# Shaping a minibinder against a Streptomyces DUF4253 protein

Our target is a DUF4253 domain-containing protein from Streptomyces, possibly just one domain of it. The site is built mostly from loops, where aromatic and other hydrophobic side chains sit among acidic ones.

Here is the target: MSKQYRDDWEKAARFLCDFAMVAPRTGEDWRADAQAVMNLRTSDPRGWLEVNDAPETDAWCDRTHPFIPPFLSEFDTSVFPVPKNAAIQLMSLLHADWFAAWAEPDFDERKEDLMERAEVVLGRFGENAVFYTNATAARDDPEADMFHREQIHECFTDYPLDCGVIAVSPDEVGVFWGFFIGD

And here is our starting design, a helical minibinder of 71 residues: GPTTIRELLESATPEERELHAELWEAVYGFAEAHKGNPGGAEEIVRHRRSEEGREARHALQLLMIAILARR

Co-folded model of the target and the binder:
Amino acid sequence: MSKQYRDDWEKAARFLCDFAMVAPRTGEDWRADAQAVMNLRTSDPRGWLEVNDAPETDAWCDRTHPFIPPFLSEFDTSVFPVPKNAAIQLMSLLHADWFAAWAEPDFDERKEDLMERAEVVLGRFGENAVFYTNATAARDDPEADMFHREQIHECFTDYPLDCGVIAVSPDEVGVFWGFFIGD
Amino acid sequence: GPTTIRELLESATPEERELHAELWEAVYGFAEAHKGNPGGAEEIVRHRRSEEGREARHALQLLMIAILARR
């Protein structure tokens, strides 16, 4: 990956996400690789963003280690597959209060730019990528309009709400998350 | 609408604020009760990932969404 492309990718990821990390696949079971990312125990951190860009420790958790260590079985019950367009919609609002379009200032004017940034982040996983989210709207309808969903999530952190996208390709797994503190 | 949990709770009824406090304690209070105990860190994680811990978290979110949607 060229230096310019890495810089552009990192800029988009840092703008949209509170946490963004990409790790190589180690085998057939992407859940093991996602778990390793959430536990910060991957063996080859190529494509990493530093999670320690988080501000000073807040009252909720250590922002350098935000995830409650998941069991593998929780990836079967607490993340739900979504098509790429839904992943882009979710990704584009990971920075927003409540992860909601109605809370994003000037959303209608900014929507296309936000989605373009999300495409930059998720596009690295290629056309064969699959995507998952902890947003429960996807459990009920993977084709749901993620800009007009209920803001309910299977949370992976101690933050009041958290929302994310897991991207899986043959070569990589990416974990992209936002946190909502509400203060 | 409200953009923070604090603003949301300002619009909640006294009953909703009391329930929010109870659910908050159900979600976060286990850690307080077990920190410093031998094996407490593992118990805290296990509880957070248990069905009971996850159900309390979901109920807290449902309450906040119900207050938000009432507007």

The structures and binding changes we discuss are all computed, not measured. We compare each variant with its parent, the best design so far, and every mutation is in the binder.

## Isoleucine in place of Arg48, glutamine in place of Arg49

Following these two mutations in helix 3, the complex is predicted to be far less stable. In the parent, Arg48 forms a salt bridge with the target's Asp158, and Arg49 with its Glu74. The variant cannot be placed reliably on the target. Losing both positive charges is a likely cause, though we cannot separate their effects.

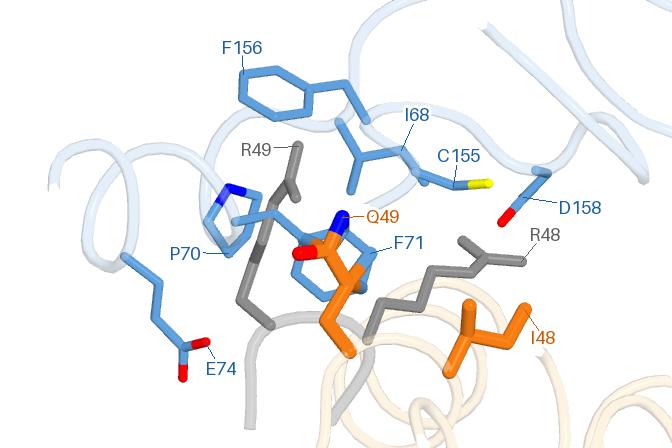
Isoleucine and glutamine at 48 and 49 near target Asp158 and Glu74, with old side chains gray, new ones orange and target residues blue. Here and below, any dashes link polar atoms that lie close in one sampled model; the text goes by what most predictions agree on, which may be fewer bonds.

## Phenylalanine in place of Thr3, arginine in place of Thr4

Introducing this pair into the opening loop decreases predicted affinity. Where Thr3 only grazes the target, phenylalanine lies against its Trp98, Trp102 and Ala103. Arg4 keeps threonine's contacts and adds a salt bridge to target Asp183. However, the backbone hydrogen bond to Trp98 shifts from binder position 2 to 3, and Arg48 loses its packing against target Asp158. New contacts need not add up to a better interface.

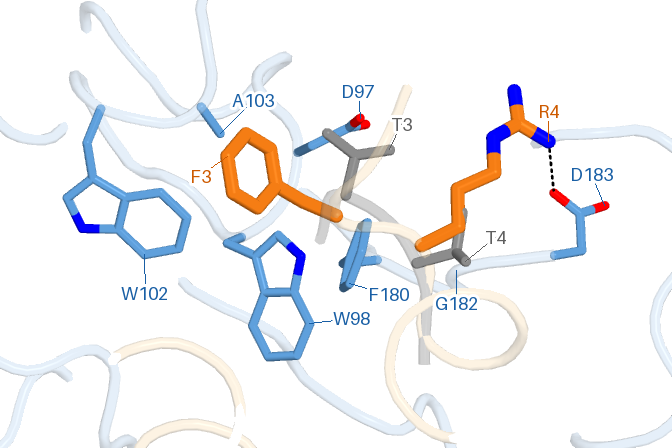
Phenylalanine at 3 and arginine at 4, with target Trp98, Trp102 and Asp183.

## Lysine in place of Arg49

With lysine here, modelled binding moves neither up nor down. The salt bridge to target Glu74 survives, while a hydrogen bond to the target's backbone moves from Ile68 to Pro69. Either positive side chain seems to serve, and we keep the parent.

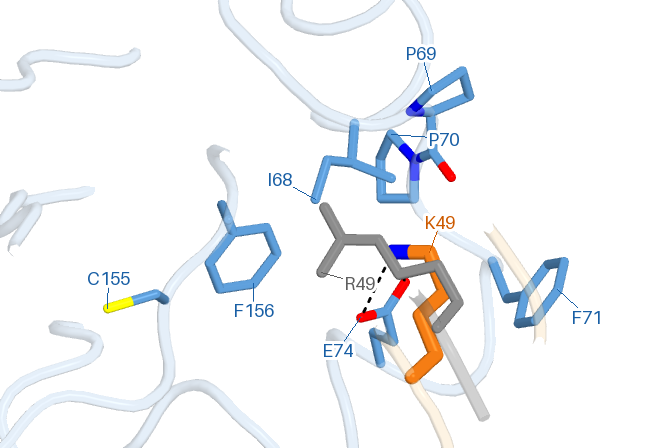
Lysine at 49, with target Ile68, Pro69 and Glu74.

## Aspartate in place of Gln61, valine in place of Ile65

These mutations modify helix 4, and expected affinity falls sharply. In the parent, Gln61 hydrogen bonds to the backbone of target His153, and Ile65 rests on target Gln151. The variant has no dependable bound structure. Both replacements are shorter, and aspartate brings negative charge toward an acidic site, so either could be responsible.

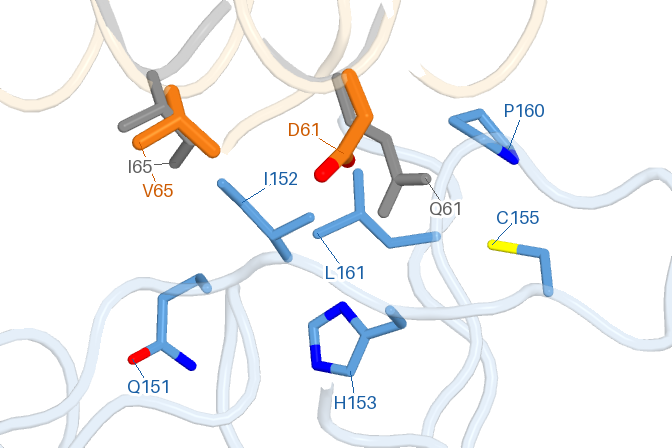
Aspartate at 61 and valine at 65, overlaid on the parent's pose near target Gln151 and His153.

## Arginine in place of Ile65

This variant's affinity is estimated to be higher than the parent's. Isoleucine simply leans on target Gln151, whereas arginine hydrogen bonds to the target's backbone at Trp98 and Gln151 and forms a salt bridge with its Glu150. A long, positive hydrogen-bond donor appears to suit those partners in this design. We carry Arg65 forward.

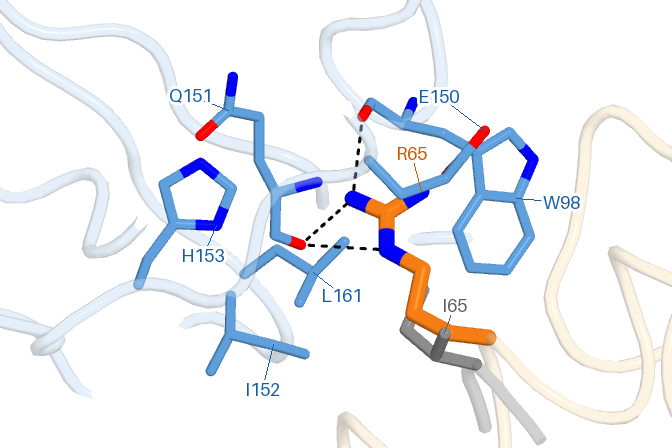
Arginine at 65, with target Trp98, Glu150 and Gln151.

## Arginines in place of Val45 and Leu62

These two arginines yield a binder predicted to grip much less firmly. Position 45, in helix 3, still meets target Ile68, but position 62, in helix 4, nearly lets go of target Ile152. Tyr28 also loses its hydrogen bond to target Asp158, and Arg49 its salt bridge to target Glu74. Putting charges against hydrophobic partners may unsettle the wider interface.

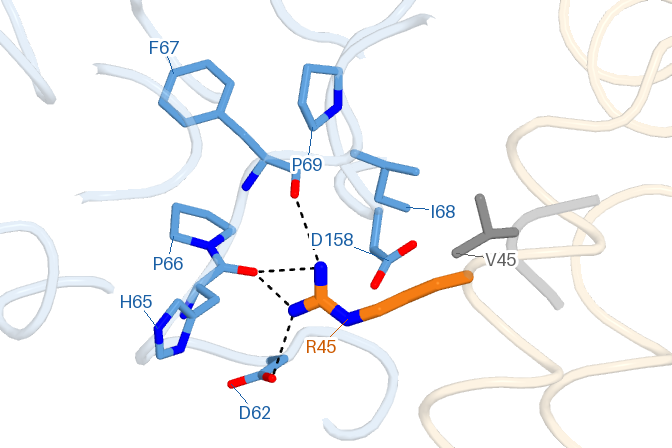
Arginine at 45, with target Ile68 and Pro69.

## Phenylalanine in place of Tyr28, methionine in place of Val45

Following this pair, the computed complex is far less stable, and its arrangement is uncertain. The parent's Tyr28, in helix 2, lies against target Trp60 and hydrogen bonds to the backbone of target Asp158. Phenylalanine lacks the hydroxyl for that bond, while methionine might crowd target Ile68, which valine touches. Either could matter.

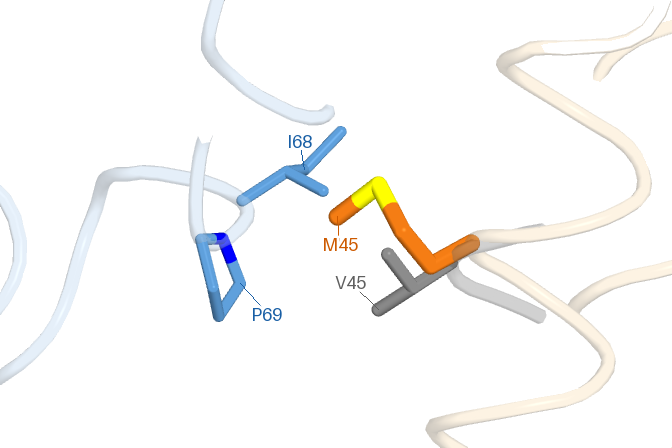
Methionine at 45, overlaid on the parent's pose beside target Ile68 and Pro69.

## Alanine in place of Arg48

Introducing alanine here greatly decreases predicted affinity, leaving no convincing placement on the target. This time a single mutation is responsible. Arginine lies along the target's Ile68 and pairs with its Asp158, and a methyl group presumably replaces neither the reach nor the charge.

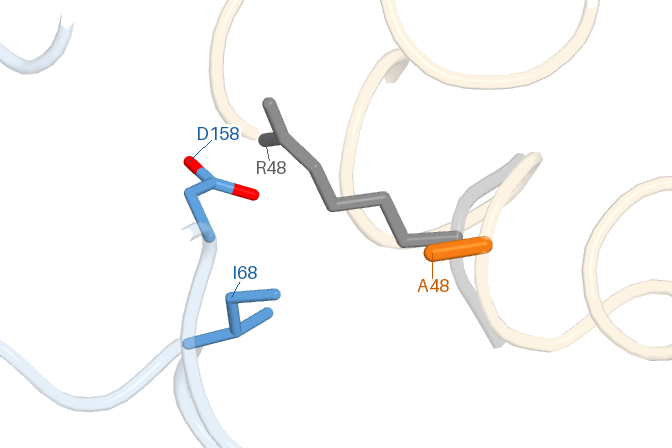
Alanine at 48, overlaid on the parent's pose beside target Ile68 and Asp158.

## Valine in place of Pro2, asparagine in place of His58

Modelled binding moves downward with these mutations. Valine preserves the opening loop's backbone hydrogen bond to target Trp98. In helix 4, His58 touches target Ile152 and hydrogen bonds to target Glu154, while asparagine only brushes Ile152. That suggests a cost at position 58, although valine may contribute.

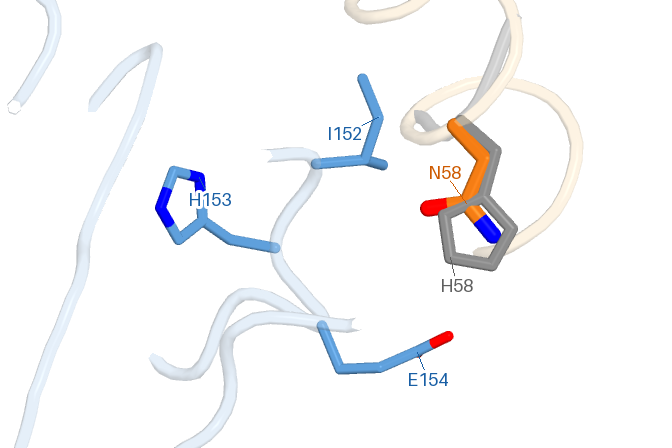
Asparagine at 58, with target Ile152 and Glu154.

## Lysine in place of Arg49, histidine in place of Gly53

We modify the binder at both positions, and expected affinity rises sharply. Lysine keeps the salt bridge to target Glu74, trading contacts with the target's Ile68 and Pro70 for its Pro69 and Phe71. Position 53, in helix 4, makes no lasting target contact before or after, so the contacts do not explain the gain.

Lysine alone makes little difference in the starting design, and histidine generally favors a helix more than glycine does. A steadier helix is therefore plausible, but histidine is not tested alone. We carry both forward.

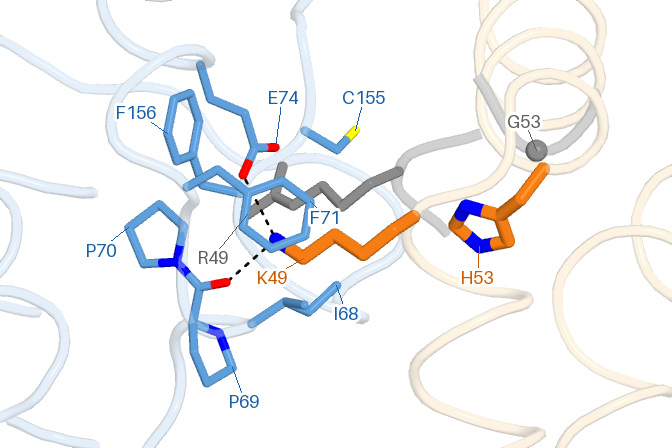
Lysine at 49 and histidine at 53, with target Pro69, Phe71 and Glu74.

## Alanine in place of Arg57, glutamine in place of Arg65

This variant's affinity is estimated to be far below the parent's, with no reliable bound arrangement. Both helix 4 arginines hydrogen bond to the target's backbone, Arg57 at Thr157 and Tyr159, and Arg65 at Trp98 and Gln151. Alanine's side chain cannot donate such bonds, and glutamine may fall short of them.

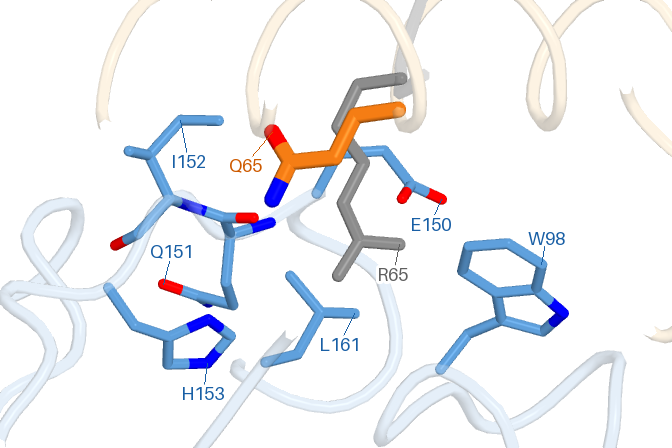
Glutamine at 65, overlaid on the parent's pose near target Trp98 and Gln151.

## Alanine in place of Arg48, asparagine in place of Arg57

This pair yields a binder expected to grip far less firmly, and its position on the target is unclear. Alanine removes the charge that pairs with target Asp158, and asparagine is probably too short for Arg57's bonds to the target's backbone. Since Ala48 is already costly alone, we learn little about position 57.

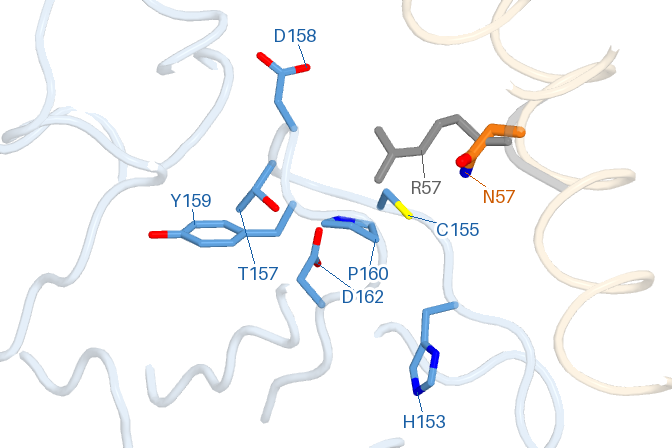
Asparagine at 57, overlaid on the parent's pose near target Thr157 and Tyr159.

## Prolines in place of Thr3 and Arg6

Following these mutations, the complex is predicted to be more stable. Thr3 hardly reaches the target, but Pro3 rests on its Trp102 and takes over Pro2's backbone hydrogen bond to its Trp98. Pro6, in helix 1, only grazes target Gly182, as arginine does. Nearby, Pro2 settles against target Asp97 and Ala103, and Ile5 against target Phe180. The prolines may stiffen this segment in a shape that fits, and we carry both forward.

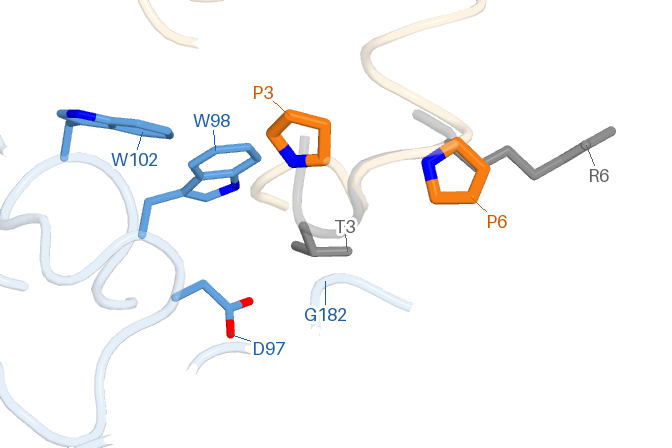
Prolines at 3 and 6, with target Trp98, Trp102 and Gly182.

## Isoleucine in place of Arg65

Reintroducing isoleucine leaves predicted affinity essentially unchanged. In this parent, Arg65 lies against target Glu150 and Ile152 without its earlier polar bonds. Isoleucine offers similar packing on target Gln151 and Ile152, though His58 loses its hydrogen bond to target Glu154. Arginine's advantage apparently depends on the surrounding design. We keep Arg65.

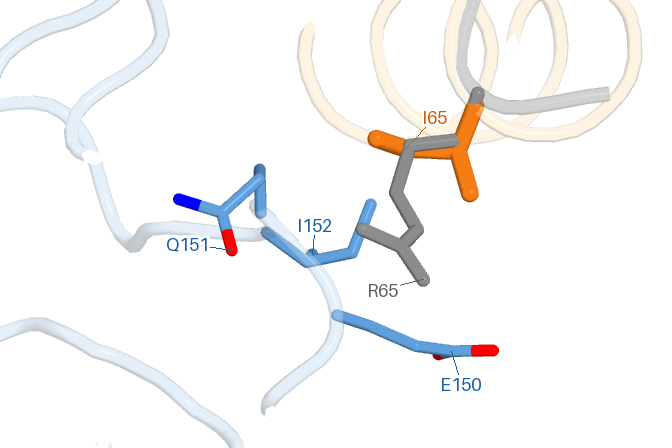
Isoleucine at 65, with target Glu150, Gln151 and Ile152.

## Tyrosine in place of Met64

With tyrosine at this helix 4 position, modelled binding stays about level. Both side chains rest on target Trp98, while some packing against target Asp158 and Pro160 is lost elsewhere. The ring seems tolerated without adding anything, so Met64 stays.

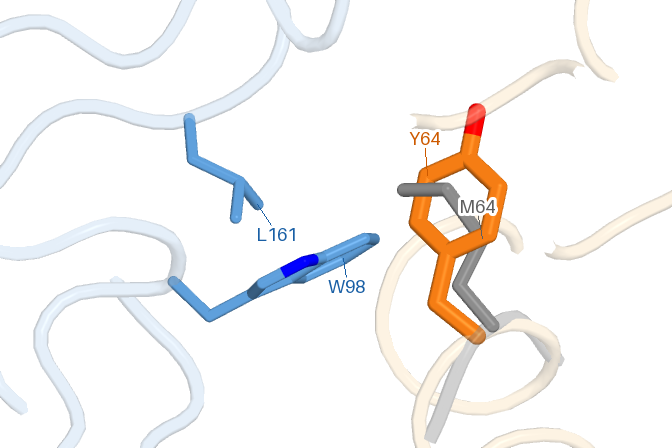
Tyrosine at 64, with target Trp98 and Leu161.

## Alanine in place of Tyr28, methionine in place of Arg54

These mutations alter helices 2 and 4, and expected affinity falls steeply, with no trustworthy bound structure. Alanine removes the ring and hydroxyl that meet target Trp60 and Asp158. Methionine avoids Arg54's like-charge encounter with target Arg139 but gives up its salt bridge to target Glu154. The combined losses probably outweigh any relief.

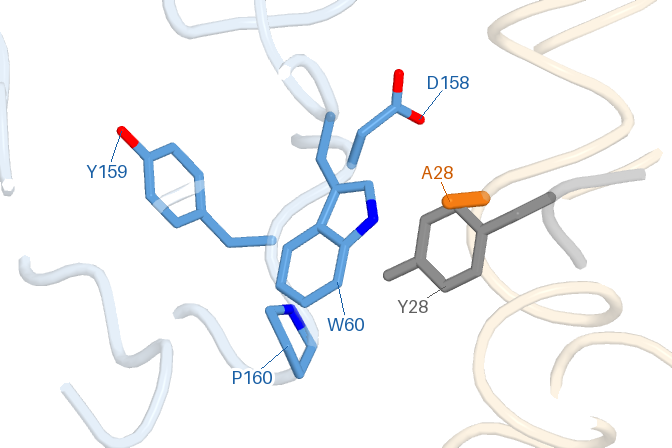
Alanine at 28, with target Trp60 and Asp158.

## Tyrosine in place of Ile5, valine in place of Arg57

This variant's estimated affinity is far lower than the parent's, and it cannot be positioned with confidence. Ile5, in helix 1, nestles among the target's Trp98, Pro160, Phe180 and Gly182, where tyrosine may be too bulky. Valine cannot reproduce Arg57's hydrogen bonds to the target's backbone. We cannot tell which costs more.

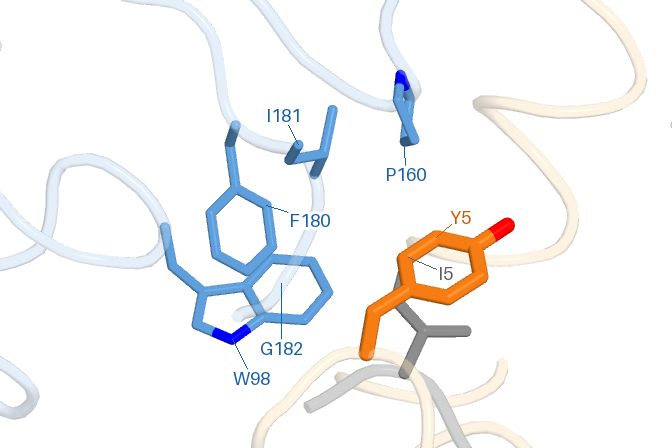
Tyrosine at 5, with target Trp98, Pro160 and Phe180.

## What this target wants from a binder

The best design overall carries Pro3, Pro6, Lys49, His53 and Arg65, and is predicted to bind far better than the start.

Here is its sequence: GPPTIPELLESATPEERELHAELWEAVYGFAEAHKGNPGGAEEIVRHRKSEEHREARHALQLLMRAILARR

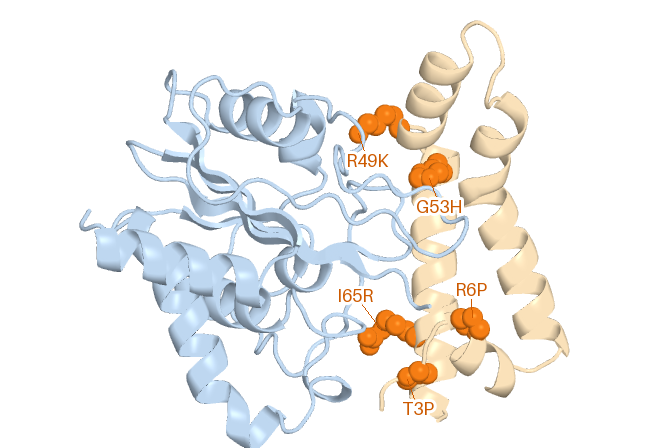
The final complex, with the target pale blue, the binder pale orange and side chains that differ from the start as orange spheres.

The predictions favor long, positive side chains facing the target's acids: arginine at 48 for Asp158, our clearest single case, and lysine or arginine at 49 for Glu74. They also favor hydrogen bonds to the target's backbone from Tyr28, Arg57 and Gln61, although that evidence comes from paired mutations.

Around these, they favor hydrophobic packing from Ile5 and Leu62, with methionine or tyrosine at 64 against target Trp98. The prolines at 3 and 6 help as a pair, as does His53 with Lys49, while position 65 accepts arginine or isoleucine in the final design.

What the predictions discourage is shortening the polar anchors, stripping their charges or hydrogen-bond donors, and placing arginines together against the target's Ile68 and Ile152.